User: The target is toxin CcdB from Nevskiaceae.

Target sequence: MQFTVYRNLRRSQQDVPYLLDVQSDLLDIGTRMVVPLVAAARFPDHLRRLNPSFTVEDQCVIASTADLAAVISSDLSEPVTSLSAAQHDIRAALEFLLTGIDL

Starting nanobody sequence: QVQLVESGGGLVQAGGSLRLSCAASESTSIGATMGWFRQAPGPEREFVATIKLLTGSTYYRNSVKGRFTISRDNAKNTVYLQMNNMKPEDTAVYYCAAGFPTRVTEAEEWDYWGQGTQVTVSS

Co-folded model of the target and the binder:
């Protein structure tokens, strides 16, 4: 589901605790485009427009937008919360990634 | 299930060139980043090179800069390591890795690994 935060169950989970689903819910194609949410201590030098910050389970995380990647939908098995209330920041980061234009 | 398969290893004389390939079994779930590590006799895998699959941004161990080039072919789910001007100290088992690393030089940050391919540089 778009803007749902899923727990990262991979070995990288210590530094990348979550994966953020950014794909439209209108596209049911067996995969989801995700942005890794990185523990803030592991991402100290970031562009705020490209790498917005959020709080998930009382932990500050940074969206590593340039690491956008596809995962199989079934790999997203543990939903944690939704960032739909912050979708403007997420959409702005993706737009900046793709166009270089700050809107 | 993601599998990484290295190929292209072998014997080469010092000053020669060799190209390694790493094919991923799937385009999805491999993560945002692929890279190469190597292990000479000893316990540690040594970082060699990495590439971000979306942007093509690369990063190299200092001792291989200017000699090694990492590249990608996203249509084939494959990354390459072009090794030029090879030296005896480049002799190692080379491993392909993939995932979402934040500290790319730390082997424990990588989610998936290949079985390795032997590269031997004779003097």
């Amino acid at each position: 589901m778009q803007f749902t935060v899923y727990r990262n169950l991979r070995r990288s989970q210590q530094d990348v605790p979550y994966l953020l689903d950014v794909q439209s819910d209108l596209l049911d194609i067996g995969t989801r485009m995700v942005v890794p949410l990185v523990a803030a201590a592991r991402f100290p030098d970031h562009l705020r427009r490209l790498n917005p910050s959020f709080t998930v389970e009382d932990q500050c995380v940074i969206a590593s937008t340039a690491d956008l990647a596809a995962v199989i939908s079934s790999d997203l098995s543990e939903p944690v919360t939704s960032l739909s209330a912050a979708q403007h920041d997420i959409r702005a980061a993706l737009e900046f990634l793709l166009t270089g234009i700050d809107l | 299930q993601v599998q990484l398969v290295e190929s292209g290893g072998g014997l080469v004389q010092a000053g020669g060139s060799l190209r390694l390939s790493c094919a991923a079994s799937e385009s999805t779930s491999i993560g945002a980043t692929m890279g190469w590590f190597r292990q000479a006799p000893g316990p540690e895998r040594e970082f060699v090179a990495t590439i971000k699959l979306l942007t093509g941004s690369t990063y190299y161990r200092n001792s291989v800069k200017g000699r090694f080039t990492i590249s990608r072919d996203n249509a084939k789910n494959t990354v390459y390591l072009q090794m030029n001007n090879m030296k005896p100290e480049d002799t190692a088992v080379y491993y392909c890795a993939a995932g979402f690393p934040t500290r790319v030089t730390e082997a424990e940050e990588w989610d998936y690994w290949g079985q390795g391919t032997q590269v031997t540089v004779s003097s």

All structures and binding effects here are computed predictions, not measurements.

Numbering sequentially along each chain, is the nanobody's S29A/F100Y/W110Y candidate a predicted improvement over the starting design, our reference?

Advisor: No, it is predicted to be a step backward. S29A removes a hydroxyl from CDR1, while F100Y and W110Y turn CDR3 aromatics into tyrosines. Neither design settles reliably on the target, so contacts cannot explain the result. The reference stays.

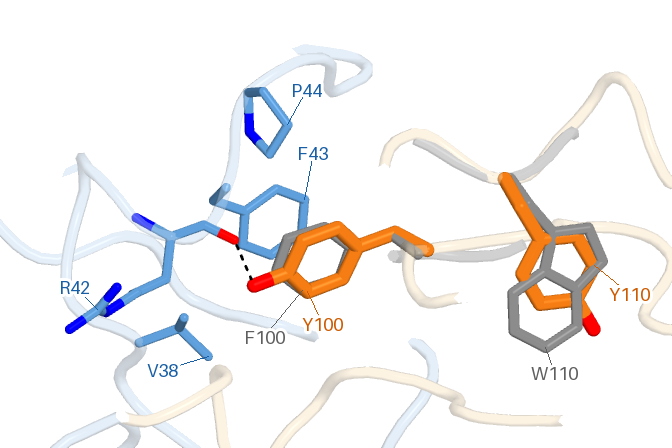
F100Y/W110Y near target V38, R42, F43 and P44, with the old binder overlaid on the new pose, old side chains gray, new ones orange and target residues blue. Only one of the repeated predictions is pictured each time, with dashes for its possible hydrogen bonds; the text counts only contacts that most of the models share.

User: Is A32L/T33N/R103F expected to hurt or help binding?

Advisor: It is expected to hurt. It enlarges CDR1 position 32, puts an amide at 33 and trades a CDR3 positive charge for an aromatic ring. The pose remains uncertain, and no replacement can be singled out.

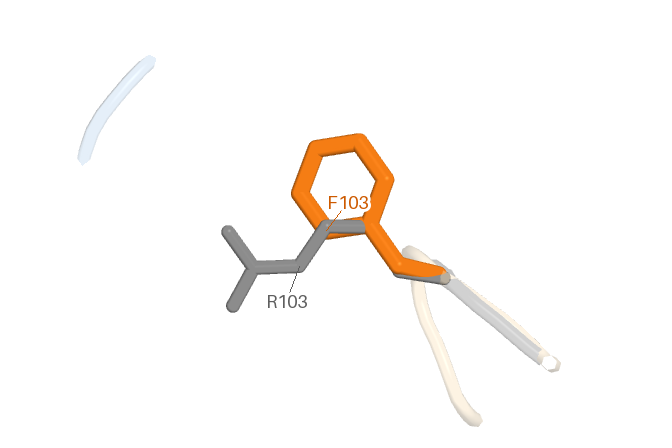
R103F, with the old binder overlaid on the new pose and no target residue close enough to draw.

User: In which direction does D111S shift predicted affinity?

Advisor: Downward. CDR3 loses a carboxylate for a small hydroxyl, but neither residue has dependable contacts to compare. D111 stays.

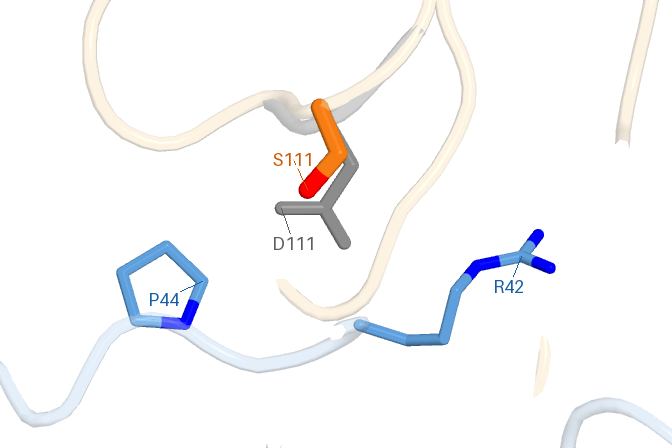
D111S near target R42 and P44, with the old binder overlaid on the new pose.

User: Does G31T improve on the reference?

Advisor: No, predicted binding is weaker. A branched threonine restricts the CDR1 backbone more than glycine does, though the uncertain pose leaves the cause open.

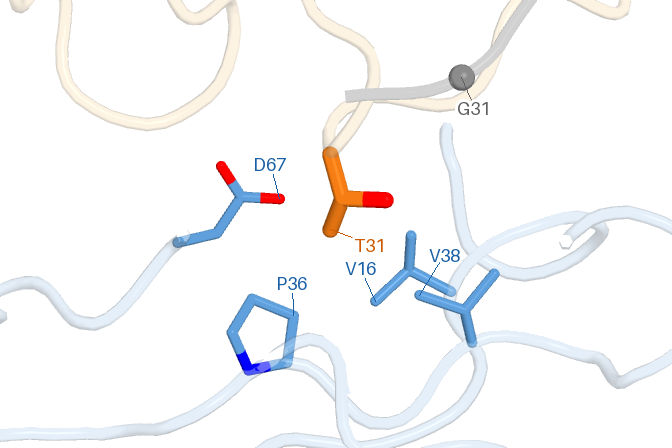
G31T near target V16, P36, V38 and D67, with the old binder overlaid on the new pose.

User: Does G31N hurt or help?

Advisor: It hurts in the predictions, again without a reliable pose. Since both threonine and asparagine fare worse, this position may prefer glycine's small size or flexibility. G31 stays.

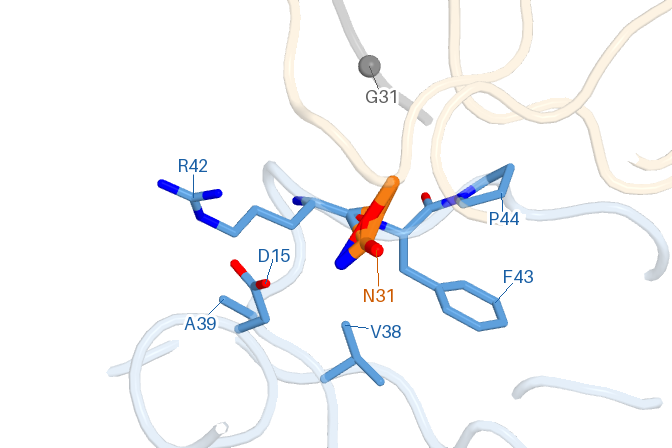
G31N near target D15, V38, A39, R42, F43 and P44, with the old binder overlaid on the new pose.

User: Which way does S29L move affinity?

Advisor: Predicted affinity drops. Leucine puts hydrophobic bulk in place of a small hydrogen-bonding side chain in CDR1. There are no trustworthy contacts to show why that matters.

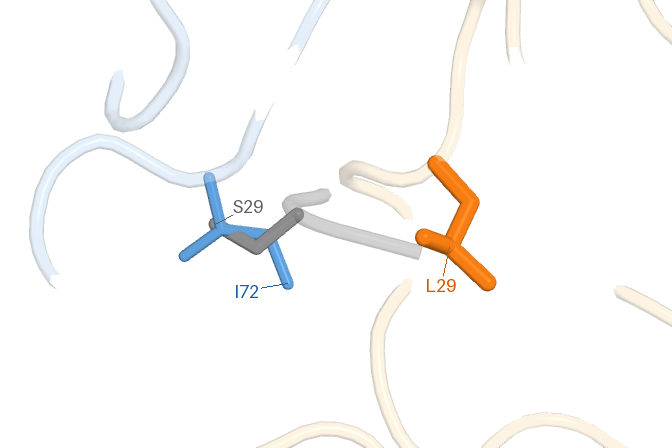
S29L near target I72, with the old binder overlaid on the new pose.

User: Is T28M an improvement?

Advisor: No, it is a computed step backward. The long, flexible methionine in CDR1 leaves the pose unresolved, and the loss unexplained.

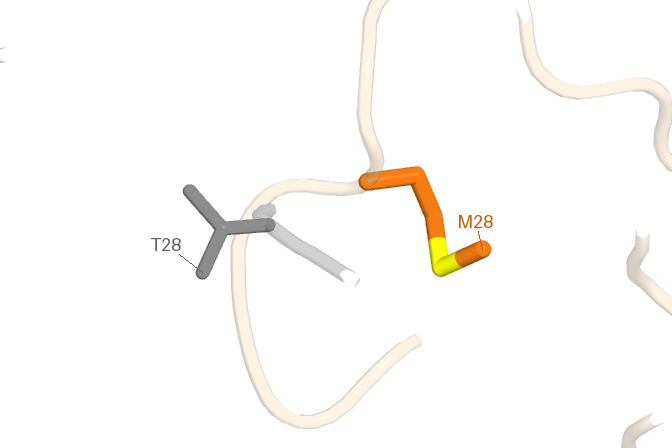
T28M, with the old binder overlaid on the new pose and no target residue close enough to draw.

User: Say whether Y112N hurts or helps binding.

Advisor: It is predicted to hurt. A short amide replaces an aromatic ring at the end of CDR3, with no well-defined interface before or after.

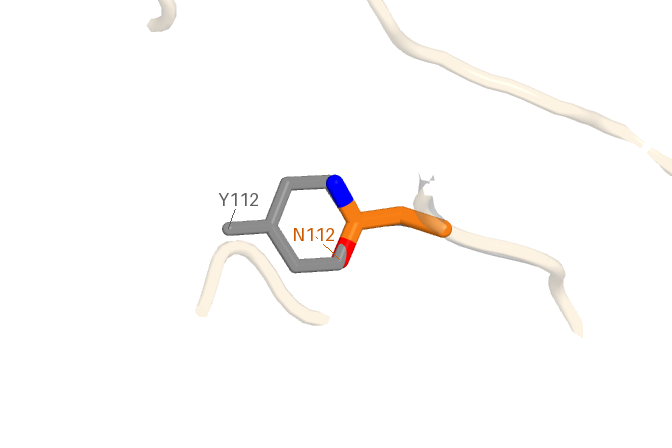
Y112N, with the old binder overlaid on the new pose and no target residue close enough to draw.

User: Predict the direction in which L54Y shifts affinity.

Advisor: Downward, by the predictions. A larger, aromatic side chain in CDR2 gives no dependable pose either, so contacts offer no reason. The starting design remains the reference.

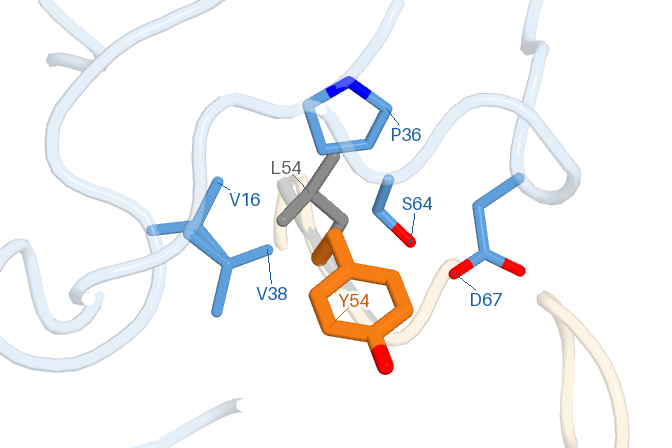
L54Y near target V16, P36, V38, S64 and D67, with the old binder overlaid on the new pose.

User: Is E109S an improvement over the reference?

Advisor: Yes, a large predicted improvement, and the nanobody now takes up a well-defined pose. In CDR3, S109 only brushes the target's helical residues S12 and D15, so its own contacts seem too light to explain the gain. More plausibly, a glutamate here would crowd this spot and repel the negatively charged D15, which a small, neutral serine avoids. This candidate becomes the reference.

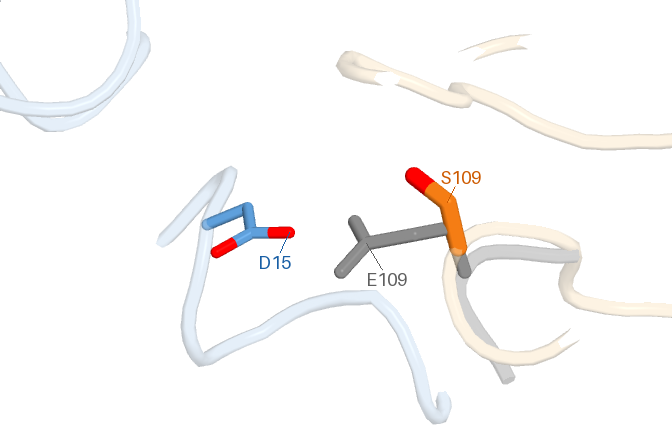
E109S beside target D15.

User: Does S29T/G31R/S109F hurt or help?

Advisor: It hurts predicted binding badly, and the pose is no longer reliable. In the reference, the binder's S29 hydrogen-bonds to target D75, G31 grazes target A69, and S109 lies by target S12 and D15. All three replacements add bulk close to the target, so crowding is plausible, but their effects cannot be separated. None is kept.

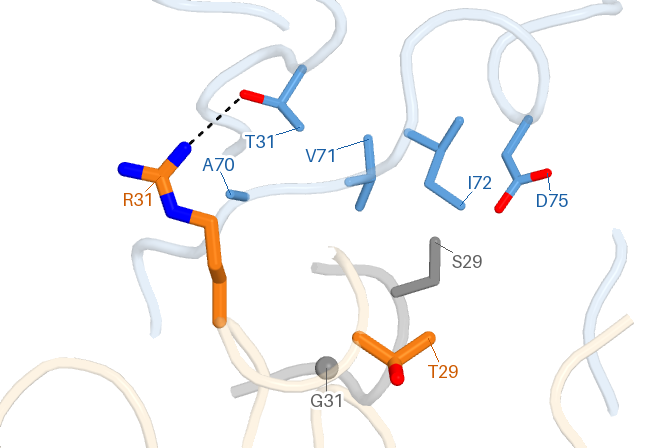
S29T/G31R with target T31, A70, V71, I72 and D75.

User: In which direction does T28S/A32P/A107P shift affinity?

Advisor: Upward; predicted affinity rises. In CDR1, T28 rests against target T31 and makes a backbone hydrogen bond with target V71. S28 lies against target I72 instead, and neighboring S29 gains a backbone hydrogen bond with target A70, suggesting that the loop resettles along this strand. P32 keeps alanine's contact with target D67 and adds A69. In CDR3, P107 lightly touches target R11, where alanine has no lasting contact.

The binder also gives up contacts, from E26 to target I72, L54 to L68 and F100 to A69. The prolines may stiffen the loops in useful shapes, but no single replacement can take the credit. All three enter the reference.

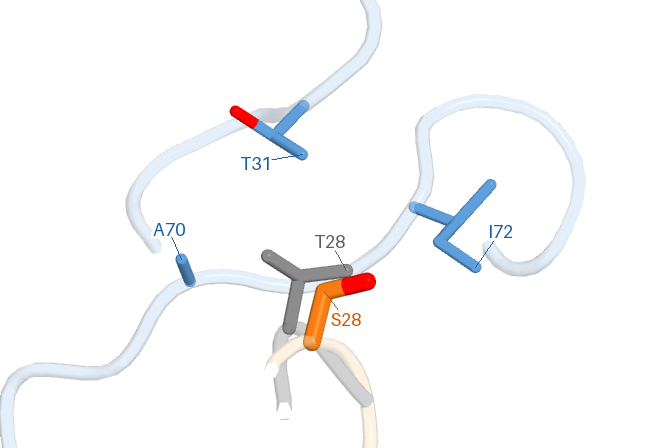
T28S with target T31, A70 and I72.

User: Is F100D/R103E/W110Q an improvement?

Advisor: No, it is a large predicted step backward, with no reliable pose. In the reference's CDR3, F100 nestles against target R10, L19 and P36. R103 forms a salt bridge with target D15, despite lying near the positive R42, and W110 just reaches target R11.

Aspartate would put a charge against a partly hydrophobic patch, and glutamate at 103 would turn attraction to D15 into repulsion. Either could be costly, though neither is isolated from the other or from W110Q. The reference stays.

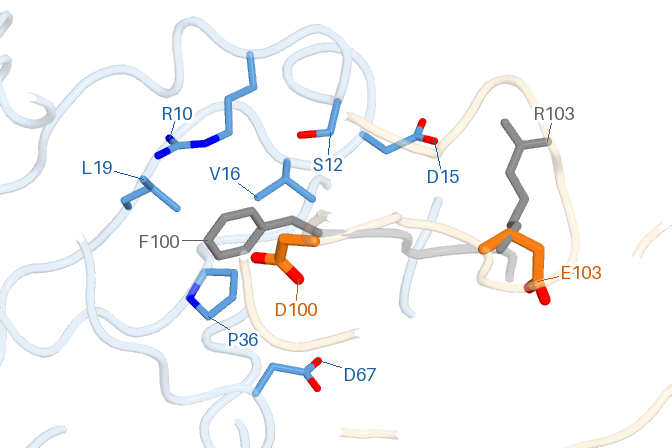
F100D/R103E overlaid on the earlier design's pose, with target R10, S12, D15, V16, L19, P36 and D67.

User: Say whether P32R/T102Q/R103H hurts or helps.

Advisor: It is predicted to hurt greatly, and the pose becomes uncertain. In the reference, the binder's P32 fits against target D67 and A69, while T102 hydrogen-bonds to target D15 and touches V38. Arginine and glutamine may be too long for those places, and the shorter, mostly neutral histidine is unlikely to preserve R103's salt bridge to D15. The blame cannot be divided, and all three are dropped.

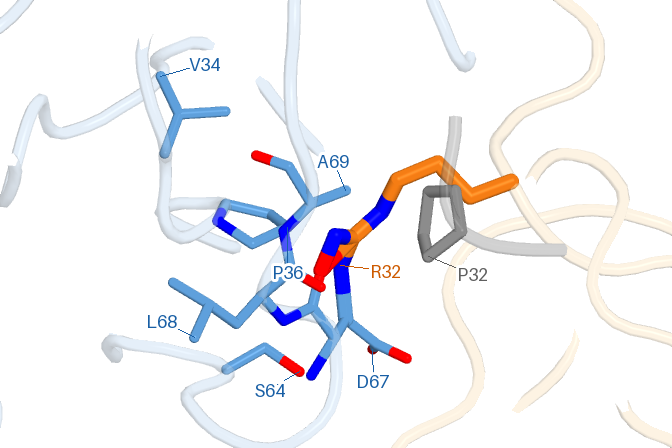
P32R with target V34, P36, S64, D67, L68 and A69.

User: Which way does T102V move affinity?

Advisor: Upward, in the predictions. Valine keeps threonine's branched shape at this CDR3 position but swaps the hydroxyl for a methyl. It gives up the hydrogen bond to target D15, still lies against D15 and V38, and adds contact with R42. Meanwhile, the binder's S109 gains a hydrogen bond to D15.

The site probably favors a compact, nonpolar side chain beside V38 and the carbon stem of R42, with S109 perhaps making up for the lost bond. This candidate becomes the reference.

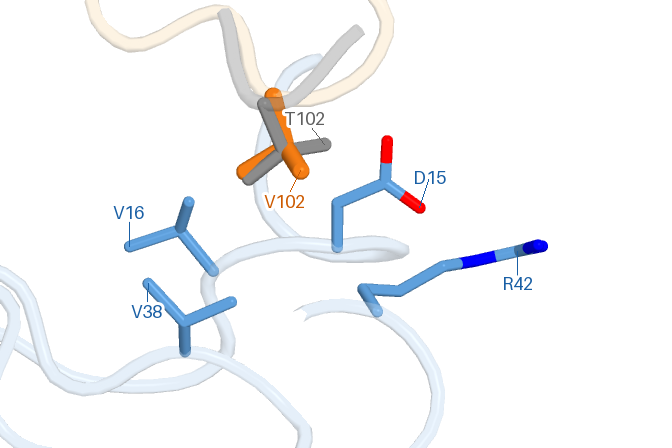
T102V with target D15, V16, V38 and R42.

User: Does F100L improve on the reference?

Advisor: No, predicted binding is far weaker, and the pose loses its definition. The binder's F100 spans target R10 and the strand residues L19, V34 and P36. Leucine is also hydrophobic, so that property alone is evidently insufficient. The broad, flat ring probably fills this surface in a way leucine cannot. F100 stays.

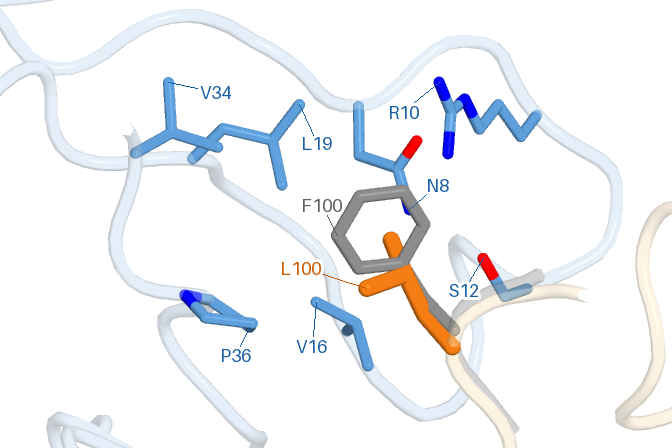
F100L with target N8, R10, S12, V16, L19, V34 and P36.

User: Where does that leave the design?

Advisor: The best design overall carries T28S/A32P/T102V/A107P/E109S. It is predicted to bind far better than the start, with a well-defined interface.

Its sequence is: QVQLVESGGGLVQAGGSLRLSCAASESSSIGPTMGWFRQAPGPEREFVATIKLLTGSTYYRNSVKGRFTISRDNAKNTVYLQMNNMKPEDTAVYYCAAGFPVRVTEPESWDYWGQGTQVTVSS

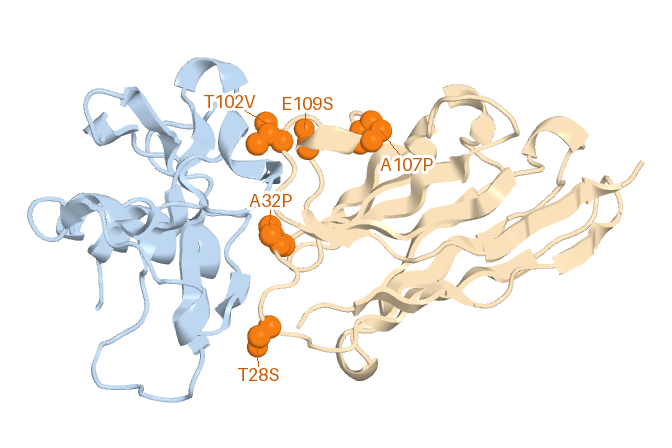
The whole final complex, with the target pale blue, the binder pale orange and side chains that differ from the start as orange spheres.

User: What does this target want from a binder?

Advisor: The predictions favor a CDR3 that combines shape with suitable charge. F100 supplies an aromatic ring against target R10, L19, V34 and P36. Around target D15, they favor compact, nonpolar V102, positive R103 for the salt bridge, and small, neutral S109 for a hydrogen bond. The binder's D111 hydrogen-bonds to the backbone of target R11 and S12 and to the S12 side chain, and Y112 hydrogen-bonds to target R10.

In CDR1, they favor small residues along the target's A69 to I72 strand. S29 hydrogen-bonds to the backbone of target A70 and I72 and to D75, G31 stays minimal, and P32 sits against target D67 and A69. From CDR2, K52 forms a salt bridge with target D67. Support for K52 comes only from the modelled structure, and for S28, P32 and P107 only as a group.

Above all, the predictions argue against glutamate at 109 and leucine at 100. More tentatively, since the evidence comes from combined replacements or uncertain poses, they discourage bulk at 28, 29 and 31, removing the positive charge at 103, and shortening D111 or Y112.